# Nanobody mutations against a DUF3703 domain-containing protein

The target was a DUF3703 domain-containing protein from Sphingomonadaceae.

Target sequence: MITSTAKPLTRTIVAPLLRDQYRLFRESSRTGDEAAAWRALEWEHILSQPYMGAHLASHWHMFRYAIELGDSREAAGQVVRFLLVPLGSLTGRLPAGNNGRARVSAFDPMPMPEGLAVLIEAARSAAERDA

Starting nanobody: QVQLQESGGGLVQAGGSLRLSCAASGRTDNIDLMGWFRQAPGKEREFVATIESITDATYYTDSVKGRFTISRDNAKNTVYLQMNSLKPDDTAVYYCAAYVYRPGGSSPNDPTSYWGQGTQVTVSS

Predicted complex (target, then binder):
Amino acid sequence: MITSTAKPLTRTIVAPLLRDQYRLFRESSRTGDEAAAWRALEWEHILSQPYMGAHLASHWHMFRYAIELGDSREAAGQVVRFLLVPLGSLTGRLPAGNNGRARVSAFDPMPMPEGLAVLIEAARSAAERDA
Amino acid sequence: QVQLQESGGGLVQAGGSLRLSCAASGRTDNIDLMGWFRQAPGKEREFVATIESITDATYYTDSVKGRFTISRDNAKNTVYLQMNSLKPDDTAVYYCAAYVYRPGGSSPNDPTSYWGQGTQVTVSS
């Protein structure tokens, strides 16, 4: 059963997770593991949405990777997504679980990945202890 | 499409140690996380520890920090839980879990999490 006790994702919880996902992306792309690389970028996007700077960076990372892969459709979509970020942040239209890929509507919520939900809860425990 | 096999449970006196193992087989190439959960009689299943597949980043619930260590052997897709300084409160069935990412989420024929059958850990006073 999905837990409905969703506490806000604070910067203390999100920052280490964002660093971990970007590191995973860099490692996976370096070794040619495209599936793992996109997974890490998608999780980075999900985590980054409440924070305009991180959200912009997430789309920039997806854009650069799409260029590296020669995927012009994804790359073009990431430009559009990048330009939409300030609008989403100012209006509060930040769909939960949206993975940031060009073929997904910028406005569609998506199921939270089970693995990411586990990491978020683990990071909450660590943040509470450090507080 | 992922099968998990736990081993290493048993009966141990308080203060003792056990090491649980969980071997993953089948379609293991897209596992993002592996970890351990436990369920004591009359209680809900609770998170114990997890490890990310590529970075080896580890996370623990507060009640086991400093006593339990999760690790893995990438060559065999095996995850271990070293449990030291065991307490009677650690008595539970321990379940191994593996998580696979699919953007569309879980479905009956295509789940995003896989579970072992569990191994009993009993810590006597």

All structures and binding outcomes here were computed, not measured.

## T55D and Y99F

Per the run, T to D at position 55 with Y to F at position 99 boosted predicted binding over the starting design. Binder T55, in CDR2, had rested against target R23 and L24. D55 kept the L24 contact and formed a salt bridge with R23, despite lying near the target's negative E27. In CDR3, F99 retained contact with target E114, G115 and V118, suggesting that the hydroxyl was dispensable. Neither mutation was tested alone. This candidate became the template, the best design so far.

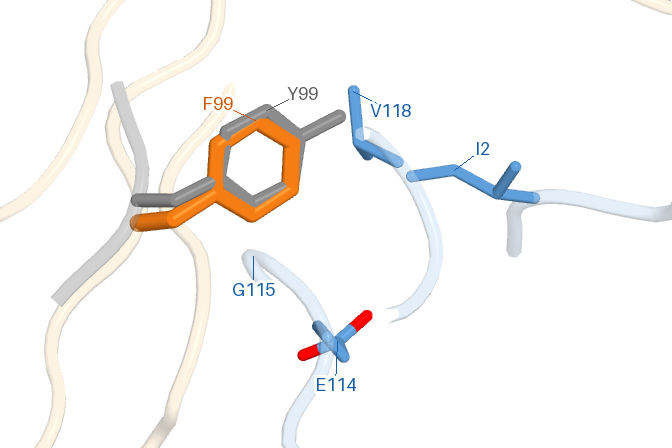
Y99F, with the old side chain gray, the new one orange, and target I2, E114, G115 and V118 blue. The close-ups each come from a single predicted structure, whose polar contacts are dashed; the text follows the consensus of the predictions, so the two can differ.

## E52L and G104P

For E to L at position 52 with G to P at position 104, predicted binding was sharply down. Binder E52 had formed a salt bridge with target R39, and the G104 backbone had hydrogen-bonded to target E42. The candidate could not be placed reliably. Proline may have constrained CDR3, but either mutation could have been responsible. The template stayed.

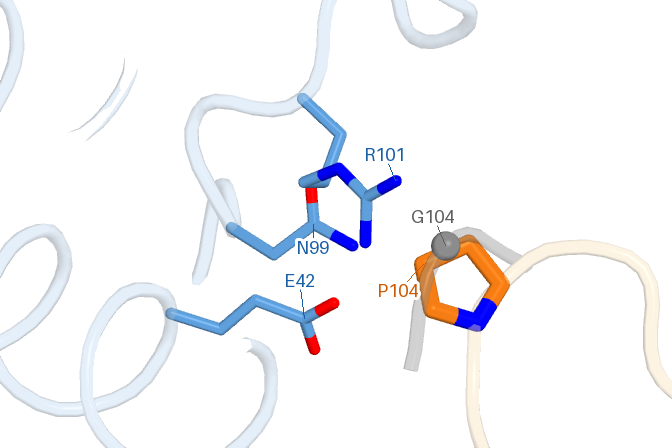
G104P beside target E42, N99 and R101.

## I54L and P108M

For the binder carrying I to L at position 54 and P to M at position 108, modeled association was on par with the template. Binder L54 touched target L24 and A36 just as isoleucine had, consistent with swapping similar hydrophobic side chains. Binder P108 had only grazed target P111, and M108 found no lasting partner. Neither mutation was kept.

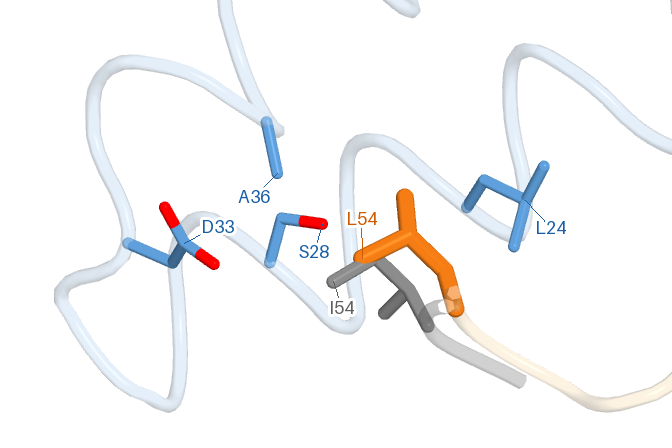
I54L among target L24, S28, D33 and A36.

## Y101I and S106T

Introducing Y to I at position 101 and S to T at position 106 greatly lowered predicted affinity. Binder Y101 had lain against target R39, E42, W43 and P113 and hydrogen-bonded to E42, whereas binder S106 was peripheral. No dependable pose emerged. Isoleucine has neither the ring nor the hydroxyl, making it the likelier cause. Both mutations were dropped.

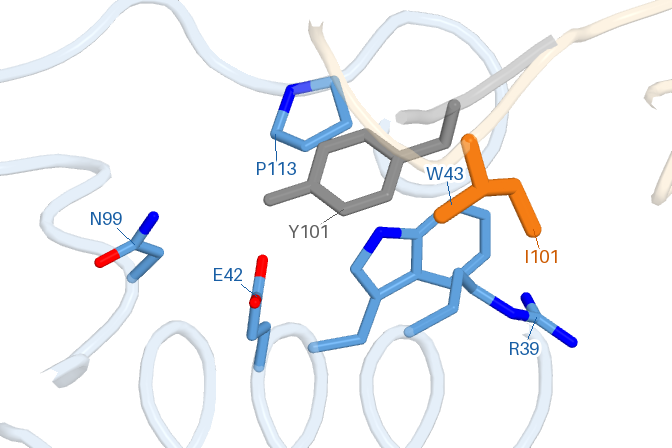
Y101I laid onto the template's pose, near target R39, E42, W43 and P113.

## E52L and A57K

With E to L at position 52 and A to K at position 57, binding was predicted to be better. Binder position 52 exchanged its salt bridge to target R39 for hydrophobic contact with target L119. Binder A57 had scarcely reached target R23, but the longer, positive lysine paired with target D20. This candidate became the template. Its tolerance of L52 suggested that proline at 104 had caused the earlier collapse.

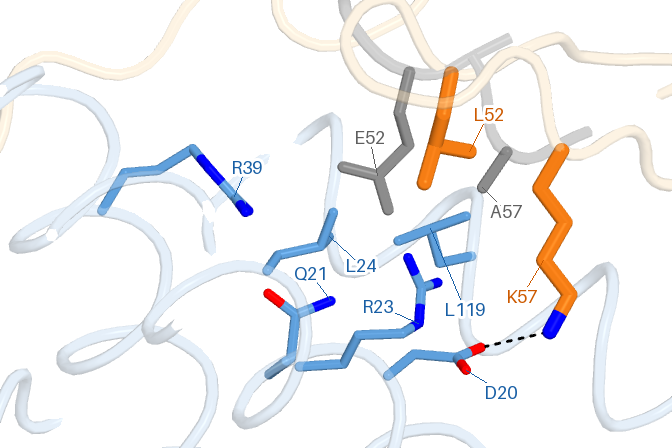
E52L and A57K with target D20, R23, R39 and L119.

## Y101N and T112R

Modeling Y to N at position 101 with T to R at position 112 indicated severely impaired binding. The candidate had no trustworthy pose. Asparagine removed the binder ring that had covered target R39, E42, W43 and P113. Binder T112 had hydrogen-bonded to target E114, and any attraction between arginine and that glutamate did not rescue the pair. The template was retained.

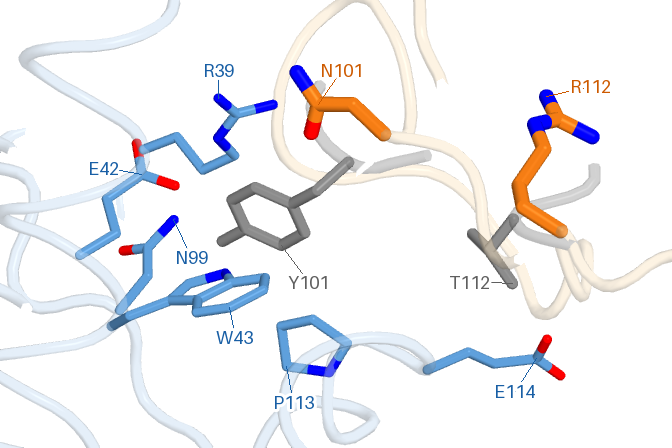
Y101N and T112R near target R39, E42, W43 and E114.

## D55P, D56G, F99Y and G104I

Per the run, D to P at position 55, D to G at position 56, F to Y at position 99 and G to I at position 104 compromised predicted binding. Binder P55 touched target D20 and R23 but could not keep the salt bridge, while position 56 remained unengaged. Binder Y99 lost the template's contact with target I2, and I104 traded a backbone bond to target E42 for contact with target R101 and R103. The pose also shifted, taking binder Y101 off target W43 and P113, so no single cause was clear. Nothing was carried forward.

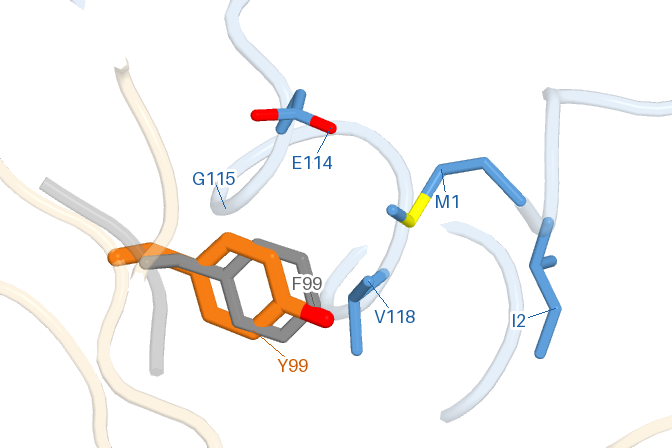
F99Y beside target I2, E114, G115 and V118.

## D32R, L33V, F99W and G105L

For D to R at position 32, L to V at position 33, F to W at position 99 and G to L at position 105, computed binding was far down. No reliable complex resulted. In CDR1, arginine replaced the salt-bridge partner of target R39, possibly causing repulsion. Binder L33 and F99 had both met target G115 and V118, and resizing them may have spoiled that fit. Binder G105 had only brushed target N99. The template stood.

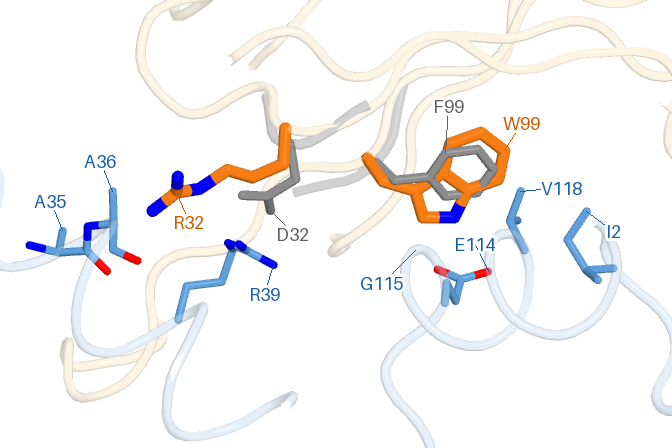
F99W and D32R laid onto the template's pose, with target I2, R39, G115 and V118.

## D32V, I54L, G104V and S107N

For the binder carrying D to V at position 32, I to L at position 54, G to V at position 104 and S to N at position 107, predicted association was favored over the template. Binder V32 gave up the salt bridge but lay against target R39 and W43. Binder V104 lost the backbone bond to target E42 and met target R101 and R103. Binder L54 still touched target L24, and N107 made no stable contact.

Nonpolar packing, perhaps along the arginines' carbon stems, may have outweighed the losses. These also included binder D62's salt bridge to target R129 and Y101's contacts with target W43 and P113. All four mutations entered the template.

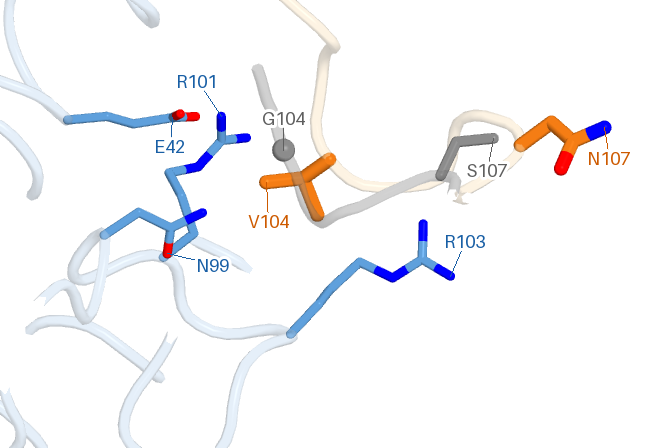
G104V and S107N with target E42, N99, R101 and R103.

## V32D, D56G, R102K and V104I

Introducing V to D at position 32, D to G at position 56, R to K at position 102 and V to I at position 104 lowered predicted affinity. Binder D32 regained its salt bridge with target R39, I104 still met target R101 and R103, and positions 56 and 102 stayed unengaged. The contacts did not explain the decline, and the template was unchanged.

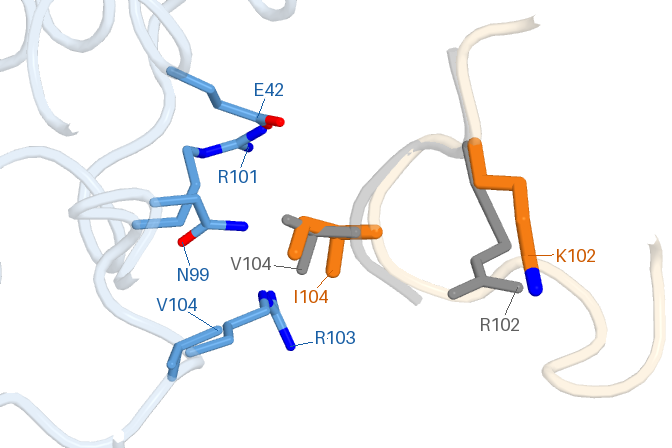
V104I and R102K near target E42, R101 and R103.

## V32D, D55S, F99P and V104I

With V to D at position 32, D to S at position 55, F to P at position 99 and V to I at position 104, binding was expected to be much poorer. The pose was uncertain. Two mutations recurred from the previous candidate, so the steeper fall plausibly involved the others: serine removed the charge facing target R23, and proline removed the ring against target I2 and V118. None was kept.

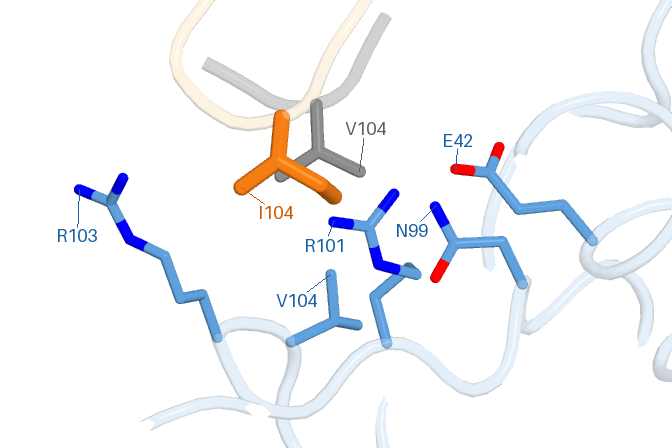
V104I beside target N99, R101 and R103.

## L52D and D55Q

Modeling L to D at position 52 with D to Q at position 55 indicated impaired binding. Binder position 52 stayed marginal, brushing target L24 instead of L119. Binder Q55 kept contact with target L24 and hydrogen-bonded to target R23 and E27. These bonds may not have replaced the lost salt bridge, although the new charge at 52 could also have mattered. The template remained.

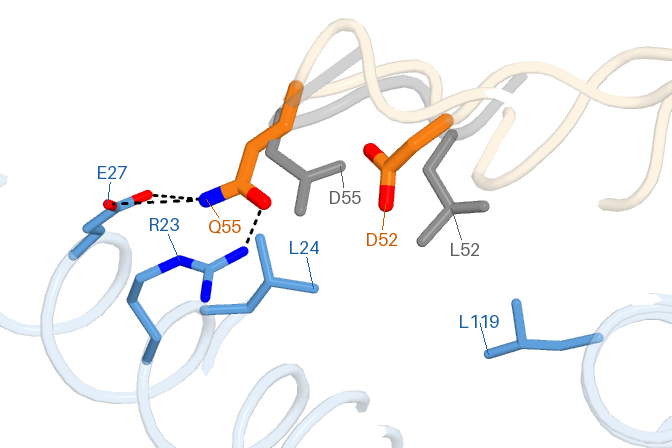
D55Q and L52D with target R23, L24, E27 and L119.

## F99T and G105Y

Per the run, F to T at position 99 with G to Y at position 105 badly compromised predicted binding. The smaller binder T99 still reached target E114 and G115 but lost I2 and V118, while binder Y105 found no consistent partner. Binder T112 and the S113 backbone also lost their hydrogen bonds to target E114. Reduced hydrophobic coverage was a plausible cause, and the candidate was set aside.

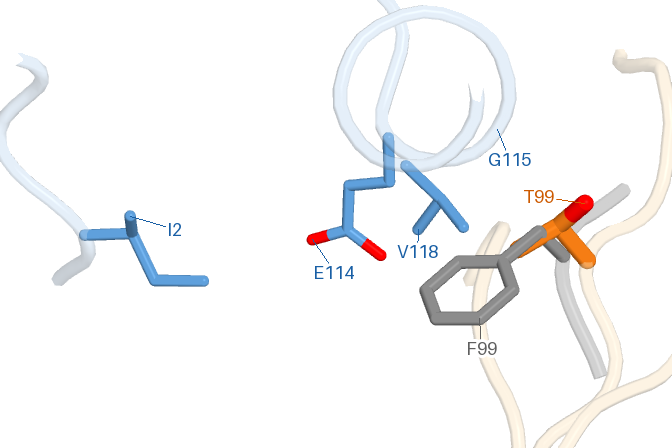
F99T against target I2, E114, G115 and V118.

## L33W, F99Y, T112N and S113D

For L to W at position 33, F to Y at position 99, T to N at position 112 and S to D at position 113, predicted binding was steeply down. Binder W33 added a hydrogen bond to the target G115 backbone, while Y99 left target I2 and V118 for W43. Binder positions 112 and 113 lost their hydrogen bonds to target E114, and D113 placed a probably repulsive negative charge beside it. The template was kept.

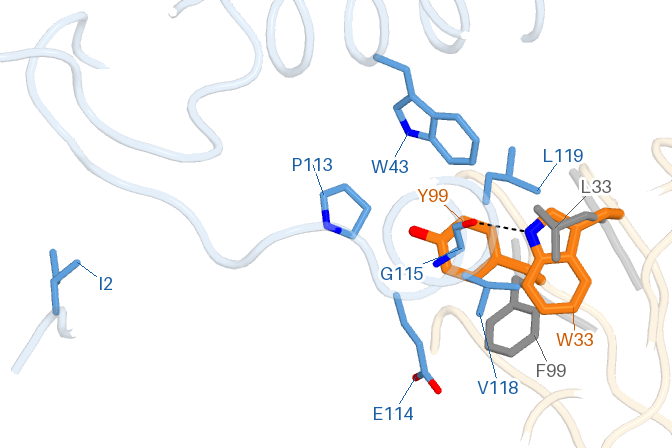
F99Y and L33W among target I2, W43, G115 and V118.

## L33W, L54D, Y59H and G105T

For the binder carrying L to W at position 33, L to D at position 54, Y to H at position 59 and G to T at position 105, modeled association was strongly disfavored relative to the template. No convincing placement was found. Binder L54 had covered target L24, and Y59 had covered target L119, A122 and A123, so more polar replacements may have suited these surfaces poorly. Added bulk at binder position 33 or the peripheral 105 could also have contributed. All four were discarded.

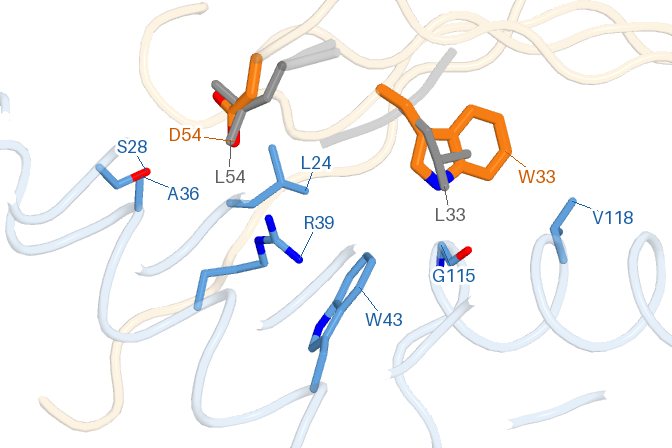
L33W and L54D with target L24, W43, G115 and V118.

## D55F, Y59R, F99L and S113L

Introducing D to F at position 55, Y to R at position 59, F to L at position 99 and S to L at position 113 drastically lowered predicted affinity. The mutations removed the binder's charge opposite target R23, two rings on largely hydrophobic patches, and a hydroxyl bonded to target E114. Without a credible pose, their effects could not be separated. The template did not change.

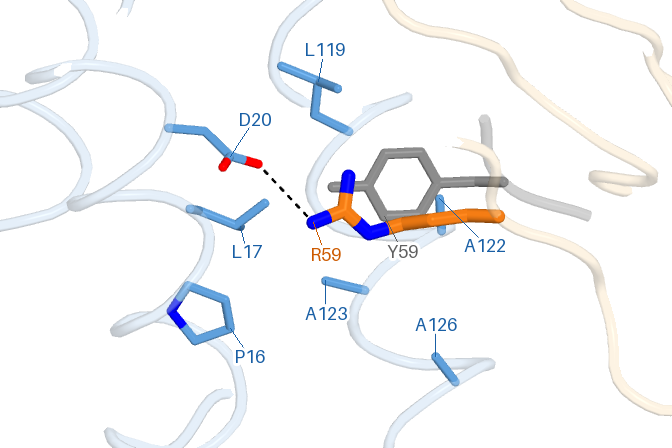
Y59R near target D20, L119, A122 and A123.

## Final design

The best design came from the ninth candidate and was predicted to bind far better than the start. It carried V32, L52, L54, D55, K57, F99, V104 and N107, and its interface was modeled with confidence.

Final sequence: QVQLQESGGGLVQAGGSLRLSCAASGRTDNIVLMGWFRQAPGKEREFVATILSLDDKTYYTDSVKGRFTISRDNAKNTVYLQMNSLKPDDTAVYYCAAFVYRPVGSNPNDPTSYWGQGTQVTVSS

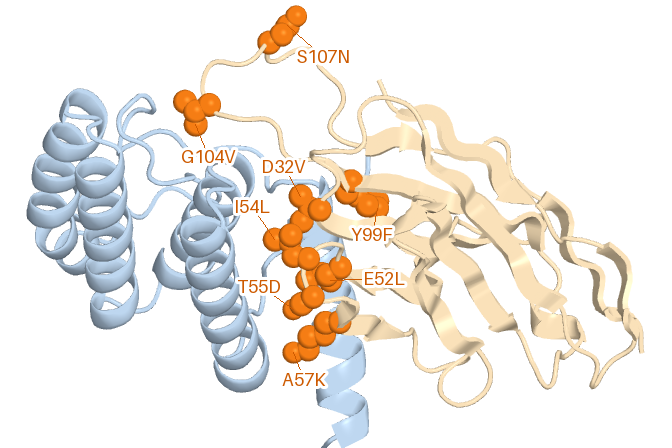
The final complex, with the target pale blue, the binder pale orange and side chains differing from the start as orange spheres.

## What the predictions favored

Because mutations came in groups, these preferences were inferred. The predictions favored a hydrophobic center, with binder L33, F37, F47 and F99 around target V118, and Y59 over target L119, A122 and A123. Phenylalanine at binder position 99 also reached target I2. Modest aliphatic side chains suited binder position 32 against target R39 and W43, position 54 against target L24, and position 104 against target R101 and R103.

The favored polar contacts were an acid at binder position 55 for target R23, a base at 57 for target D20, tyrosine at 101 for target E42, and small hydroxyl residues at 112 and 113 for target E114.

The predictions disfavored candidates that replaced binder Y59, F99 or Y101, removed the charge at 55, put proline at 104, or set an acid beside target E114.